# Mutating a nanobody against a sesame pentatricopeptide repeat protein

The target is a pentatricopeptide repeat-containing protein from Sesamum, possibly a single domain of it: MINQGLRPDVVTYNNLISGLCKMQRIQEAYNLFEKLESEGVRPDTITYNILIGYYCKAGLFEQAYALLDRGVASGLTPNTVTWHILVTNLLKRVTRRVEYRSDLN

The starting nanobody, numbered sequentially along its chain: EVQLVESGGGQVETGGSLRLSCQASGSTFSSYHMAWFRQRPGKEREFVATIFKNGGSTTYGSSVKGRFTISRDNAKSTVYLQMNSLKPEDTAVYYCYALGPRSSSWGQGTQVTVSS

The predicted pose of the binder on its target:
């Protein structure tokens, strides 16, 4: 609960969301993202990149895609960082599967 | 699942142009965001350009912005990369990438070689 008489801005929310994601509390991070919008604070590209990155790390590919679409529909243009986050996590997953199979052979 | 086949690679002199094509099959192309990546010798695969499924938004890597243009033709299930003012550092295998709601796919790559 914010008890300062000032409302948190997007930077504050991004830091909180990132902190929750780092603690592997992804659902709480998403809930905070939803609260941000309900309080009239517009998410920015950083907000979406944080969530997309951690959803990809958690294997929640469909949710990461849905977040990408949501950001684009809201008028945000995902940047090169957005694509690096998506591809880096997907490349790591493909490489990991190949390494598993090599280890078993 | 979507299958991707790149074409249009080859050898070109510095300052030249090439147009890459990526033909998609096996799924509804219009639901995919499309991108080009490249892998330069000794480097990891890097982002080049993207075009979103609505065909309106594009994003470019800083090293190619202003020289490369990505486009798509949903009727032909094809994405293109027009590469102008090519430099030796653009030498790479170029990969087409499709990001869909349930899966993603890579093409097998096409070699681009820019000679000095």
């Amino acid at each position: 609960m914010i008890n300062q008489g000032l409302r948190p801005d997007v930077v504050t929310y991004n830091n909180l969301i990132s902190g929750l994601c780092k603690m592997q509390r992804i659902q709480e991070a998403y809930n905070l993202f939803e609260k941000l919008e309900s309080e009239g604070v517009r998410p920015d590209t950083i907000t979406y990149n944080i969530l997309i990155g951690y959803y990809c790390k958690a294997g929640l590919f469909e949710q990461a895609y849905a977040l990408l679409d949501r950001g684009v529909a809201s008028g945000l243009t995902p940047n090169t960082v957005t694509w690096h986050i998506l591809v880096t996590n997907l490349l790591k997953r493909v490489t990991r599967r190949v390494e598993y199979r090599s280890d078993l052979n | 699942e979507v299958q991707l086949v790149e074409s249009g690679g080859g050898q070109v002199e510095t300052g030249g142009s090439l147009r890459l094509s990526c033909q998609a099959s096996g799924s509804t192309f219009s639901s995919y965001h499309m991108a080009w990546f490249r892998q330069r010798p000794g480097k990891e695969r890097e982002f080049v350009a993207t075009i979103f499924k609505n065909g309106g938004s594009t994003t470019y890597g800083s090293s190619v912005k202003g020289r490369f243009t990505i486009s798509r033709d949903n009727a032909k299930s094809t994405v293109y990369l027009q590469m102008n003012s090519l430099k030796p550092e653009d030498t790479a295998v170029y990969y087409c990438y499709a990001l869909g709601p349930r899966s993603s796919s890579w093409g097998q790559g096409t070699q681009v070689t820019v000679s000095s």

All structures and binding effects here are computed, not measured.

## Trial 1: L99N

Is L99N, in the binder's CDR3, predicted to gain affinity over the starting design?

Result: No, predicted affinity falls. Neither version can be placed on the target with confidence, so contacts cannot explain the drop. The starting design remains the incumbent, the best so far.

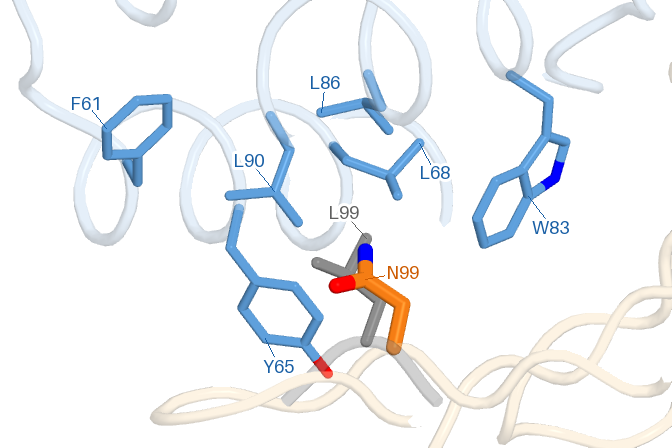
L99N near target F61, Y65, L68, W83, L86 and L90, with the old side chain gray, the new one orange and target residues blue. Each close-up shows one of several predicted models, with close polar atoms joined by dashes; the text follows the consensus of the predictions, so the two can differ.

## Trial 2: T50G

What effect does T50G, in CDR2, have on modelled affinity?

Result: Modelled affinity increases, and T50G is carried forward. The binder now has a credible pose, with G50 just grazing target W83. Glycine has no side chain, so it may leave room for the bulky tryptophan, though the threonine version offers no reliable pose for comparison.

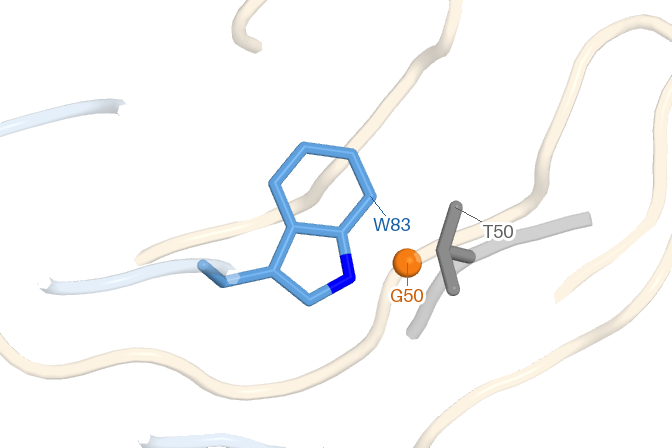
T50G beside target W83.

## Trial 3: H33F/R102Y

After H33F/R102Y, is the binder expected to attach better?

Result: No, it is expected to attach about as before, and the incumbent stays. In CDR1, H33 packs on target Y65 and hydrogen-bonds to D69. Phenylalanine cannot make that bond but rests against Y65, L68, D69 and W83. In CDR3, R102 has a salt bridge to target E62 and a backbone hydrogen bond with R93, whereas tyrosine only packs on E62. Binder T59 also gains target T80. The extra packing may offset the lost polar bonds.

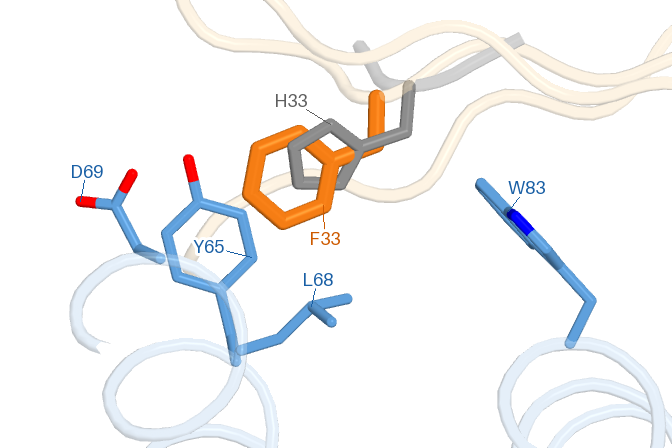
H33F with target Y65, L68, D69 and W83.

## Trial 4: G50D

Does G50D make the binder less sticky in the prediction?

Result: Yes, it is predicted to be less sticky, and glycine stays. The light touch on target W83 gives way to an uncertain pose. Aspartate brings both bulk and charge to a spot that probably has little room for either.

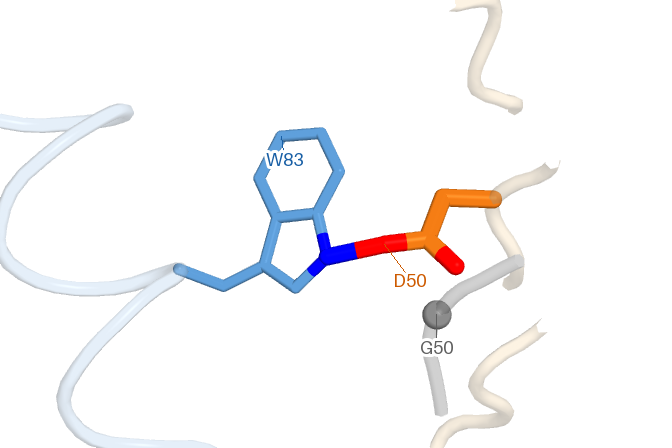
G50D next to target W83.

## Trial 5: G100T/R102Y

Is it true that G100T/R102Y is predicted to bind less tightly than the incumbent?

Result: No, predicted binding is roughly equal, and neither mutation is kept. Threonine at CDR3 position 100 only brushes target Y65, as glycine does. Y102 again trades arginine's bonds with target E62 and R93 for packing on E62, and binder T59 again reaches target T80. Two variants now lose the salt bridge at no net cost, suggesting it is dispensable.

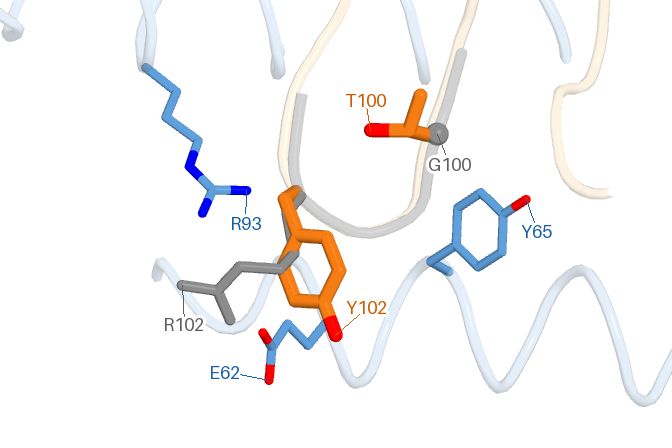
G100T/R102Y with target E62, Y65 and R93.

## Trial 6: G100A

Following G100A, how does computed binding compare with the incumbent's?

Result: Computed binding is comparable, so the incumbent stands. Alanine makes the same faint contact with target Y65 as glycine. This position seems to accept a small side chain without profiting from it.

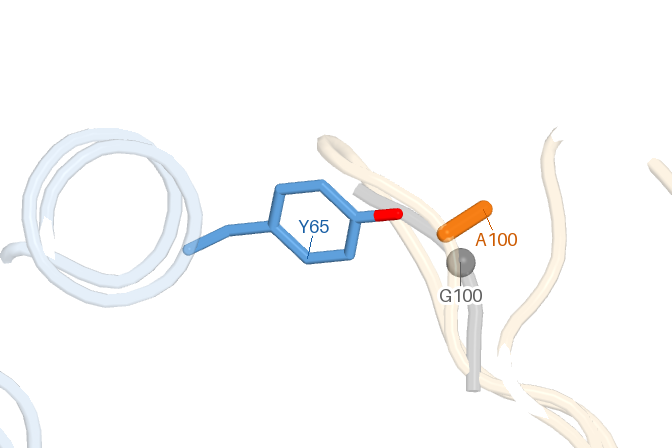
G100A beside target Y65.

## Trial 7: L99I

Is L99I predicted to be a gain-of-affinity mutation?

Result: No, predicted affinity is about unchanged, and leucine stays. Binder L99 lies against target Y65, L86 and L90. Isoleucine, which branches closer to the backbone, keeps only L90, and binder Y97 loses target W83. The contacts do not explain why these losses cost so little.

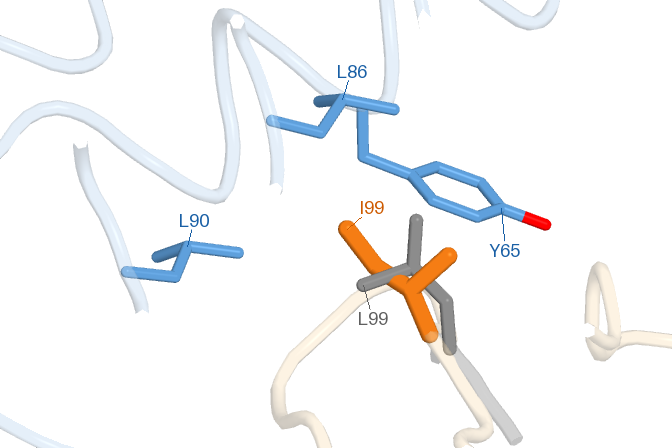
L99I with target Y65, L86 and L90.

## Trial 8: L99E

How does L99E affect modelled affinity?

Result: Modelled affinity decreases, and the mutation is dropped. Leucine's packing on target Y65, L86 and L90 is replaced by a pose too uncertain to read. A plausible reason is the cost of stripping water from a charged carboxylate among largely nonpolar neighbors.

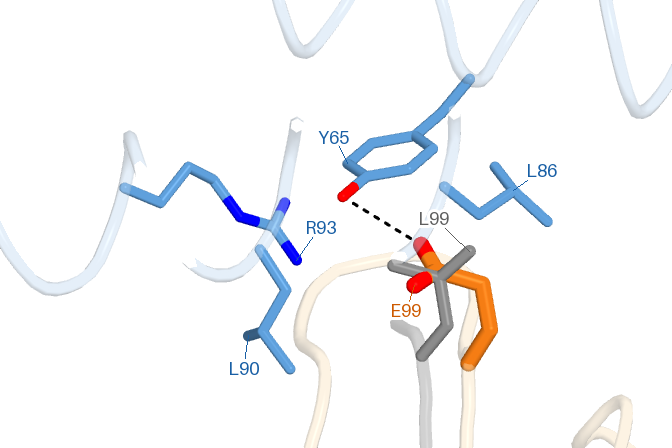
L99E with target Y65, L86, L90 and R93.

## Trial 9: F52M

With F52M in CDR2, is the binder expected to attach better than before?

Result: Yes, it is expected to attach far better, and T50G/F52M becomes the incumbent. Phenylalanine contacts target L68, V72, P78 and W83, and methionine keeps all but L68. Elsewhere, binder H33 gains target W83 and binder T59 gains target T80. A slim, flexible side chain may fit this hydrophobic patch better than a rigid ring, letting its neighbors settle closer.

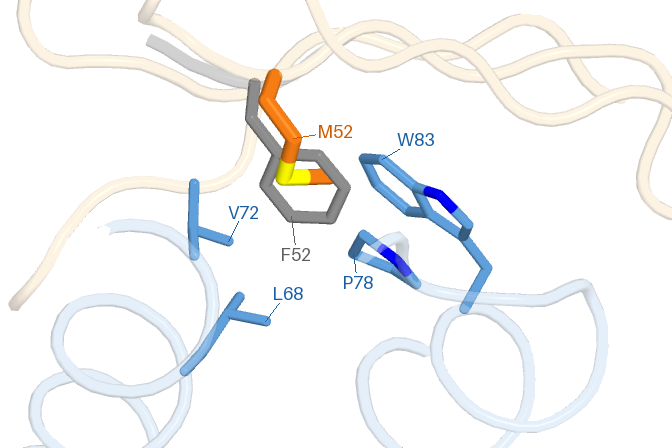
F52M among target L68, V72, P78 and W83.

## Trial 10: S57D

Does S57D, in CDR2, leave the modelled binder less sticky?

Result: No, it is about equally sticky in the model, and serine stays. Serine skims target L76, T77 and P78, while aspartate skims V72 and L76. Binder H33 gains packing on target L68, and binder K53 gains a hydrogen bond to target Y65, without net benefit. Position 57 is probably exposed enough for a charge to stay in water.

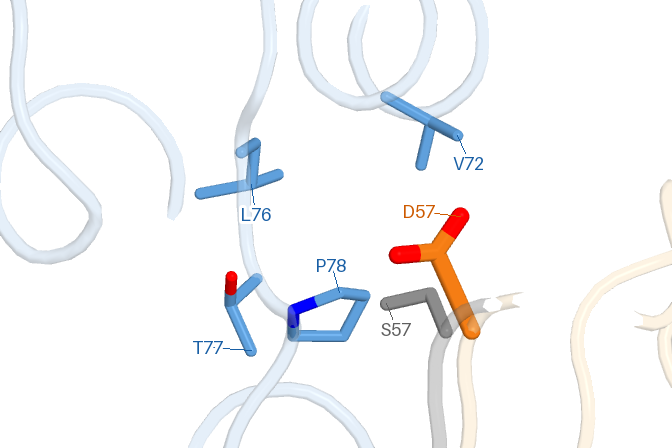
S57D near target V72, L76, T77 and P78.

## Trial 11: A35L

Is it true that A35L, in CDR1, is predicted to bind less tightly than the incumbent?

Result: True, it is predicted to bind far less tightly, and alanine stays. Both side chains pack on target W83, but with leucine the pose shifts. Binder H33, F47 and T59 lose target W83, T80 and N79, respectively, while binder Y97 and W106 pick up target L90 and V94. Alanine probably fills the available space already, so leucine pushes the binder out of position.

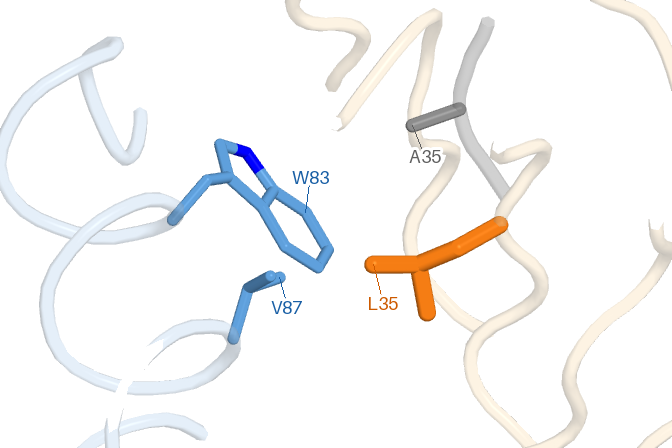
A35L with target W83 and V87.

## Trial 12: M52F/G100S

Following M52F/G100S, how does computed binding compare with the incumbent's?

Result: Computed binding is far worse, and the incumbent holds. F52 adds target L68 back to methionine's contacts with V72, P78 and W83. S100, like glycine, hardly meets target Y65, and binder R102 loses its salt bridge to target E62. Trial 9 isolates the difference at position 52, making phenylalanine the likely main cause even though it touches more residues.

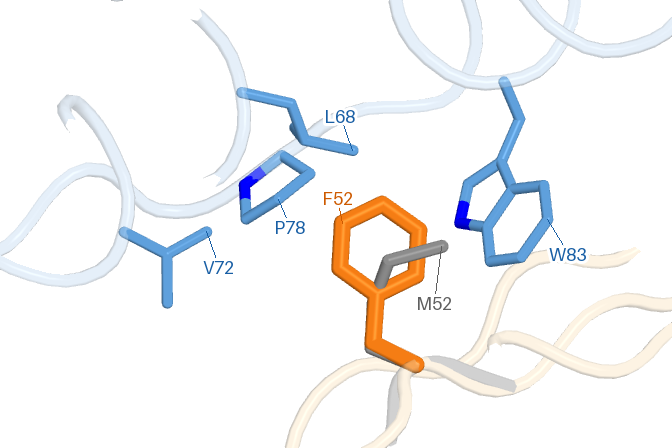
M52F with target L68, V72, P78 and W83, the old binder superimposed on the new pose.

## Trial 13: L99N/S104N

Is L99N/S104N, both in CDR3, predicted to gain affinity?

Result: Yes, predicted affinity improves, and both mutations join the incumbent. N99 keeps leucine's contact with target L86 but gives up Y65. N104 packs on target L90, which the shorter serine scarcely reaches. Binder H33 gains target L68, while the salt bridge from binder R102 to target E62 disappears.

The closer contact with L90 may help, but neither mutation is tested alone on this background, so the credit belongs to the pair. L99N alone does worse in the starting design, which suggests that its effect depends on context.

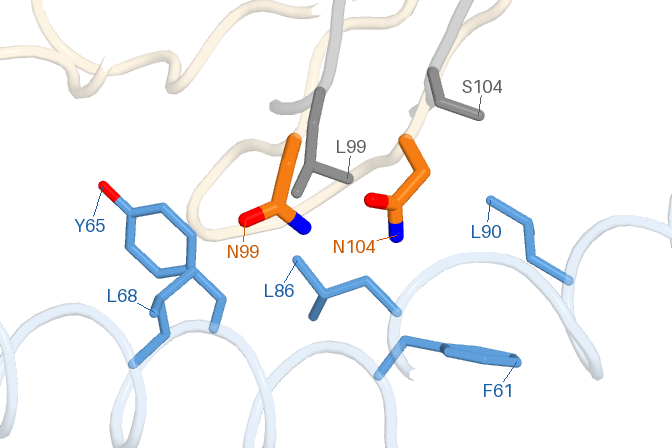
L99N/S104N with target F61, Y65, L68, L86 and L90.

## Trial 14: G50I/N99F

What does G50I/N99F do to modelled affinity?

Result: Modelled affinity decreases sharply, and neither mutation is kept. I50 presses on target W83, which glycine only grazes. F99 extends asparagine's contact with target L86 to A64, Y65 and L68. Meanwhile binder A35, T59 and Y97 lose target W83, T80 and V87, respectively. The added bulk may prop the surfaces apart. That fits the poorer showing of threonine and aspartate at position 50, but either mutation could be responsible.

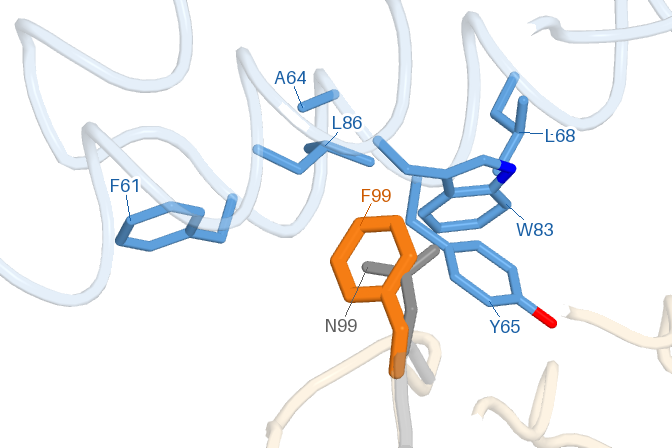
N99F with target F61, A64, Y65, L68, W83 and L86.

## Trial 15: K53H/P101I

After K53H/P101I, is the binder expected to attach better?

Result: No, it is expected to attach far less well, and the incumbent stays. In CDR2, lysine's salt bridge to target D69 becomes a hydrogen bond from histidine, which is usually uncharged. In CDR3, isoleucine keeps proline's packing on target Y65 and adds E62. Binder Y97 gains a hydrogen bond to the backbone of target L86, but binder T59 and W106 lose target T80 and L91, respectively. The loss of lysine's charge, of proline's restraint on the loop, or of both could explain the fall.

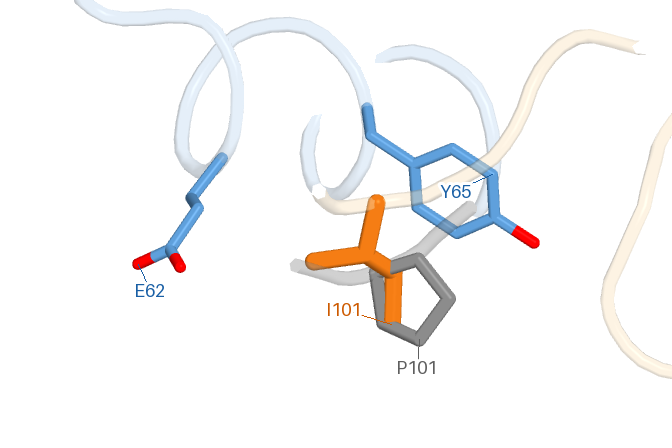
P101I with target E62 and Y65.

## Trial 16: S31V/Y97D

Does S31V/Y97D make the binder less sticky in the prediction?

Result: Yes, it is predicted to be much less sticky, and the pair is dropped. In CDR1, S31 has a backbone hydrogen bond with target Y65, whereas valine makes no stable contact. In CDR3, Y97 covers target W83 and V87, whereas aspartate contacts L90 instead. Binder T59 gains a hydrogen bond to target W83, binder W106 moves from target V87 to L90, and binder H33 loses target L68. Replacing an aromatic ring with a charge on a hydrophobic surface is plausibly costly, but the two effects cannot be separated.

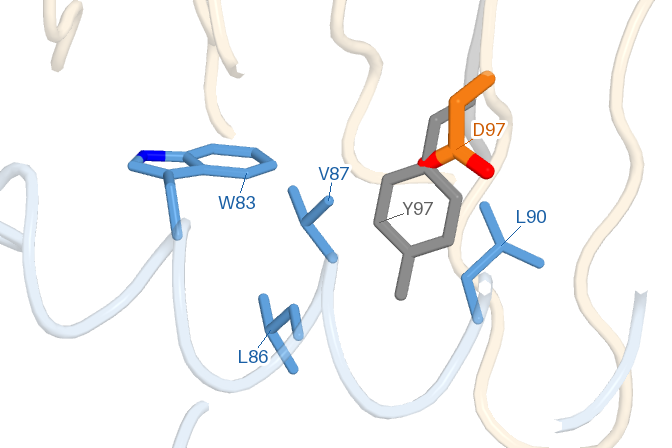
Y97D with target W83, L86, V87 and L90.

## The best design

T50G/F52M/L99N/S104N is predicted to bind far better than the starting design, with moderate confidence in its interface.

Its sequence: EVQLVESGGGQVETGGSLRLSCQASGSTFSSYHMAWFRQRPGKEREFVAGIMKNGGSTTYGSSVKGRFTISRDNAKSTVYLQMNSLKPEDTAVYYCYANGPRSNSWGQGTQVTVSS

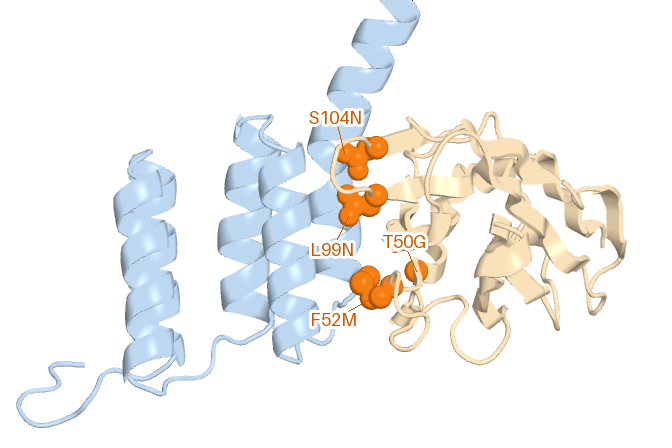
The whole final complex, with the target pale blue, the binder pale orange and side chains that differ from the start as orange spheres.

## What this target wants

The predictions favor a close fit around a largely hydrophobic, helical surface centered on target W83. Binder H33, A35, F37, F47, M52, T59 and Y97 all pack against that tryptophan. The best-supported choices are glycine at binder position 50 and alanine at 35, which seem to leave it room, and flexible methionine at 52, which also reaches target V72 and P78.

Further along, binder F37, Y97 and W106 cover target V87, and binder R45 and W106 meet target L91. The asparagines at binder positions 99 and 104, favored as a pair, lie on target L86 and L90. Binder H33 and P101 pack on target Y65. The polar links join binder K53 to target D69, binder S31 to target Y65, and binder T59 to the backbone of target P78. Keeping S31, K53, Y97 and P101 is prudent, although the evidence comes only from double mutants.

The predictions disfavor extra bulk at binder position 35, phenylalanine at 52, and negative charge at 50, 99 and possibly 97. Positions 57, 100 and 102 appear more forgiving. Near W83, a larger side chain that adds contacts of its own can cost its neighbors theirs.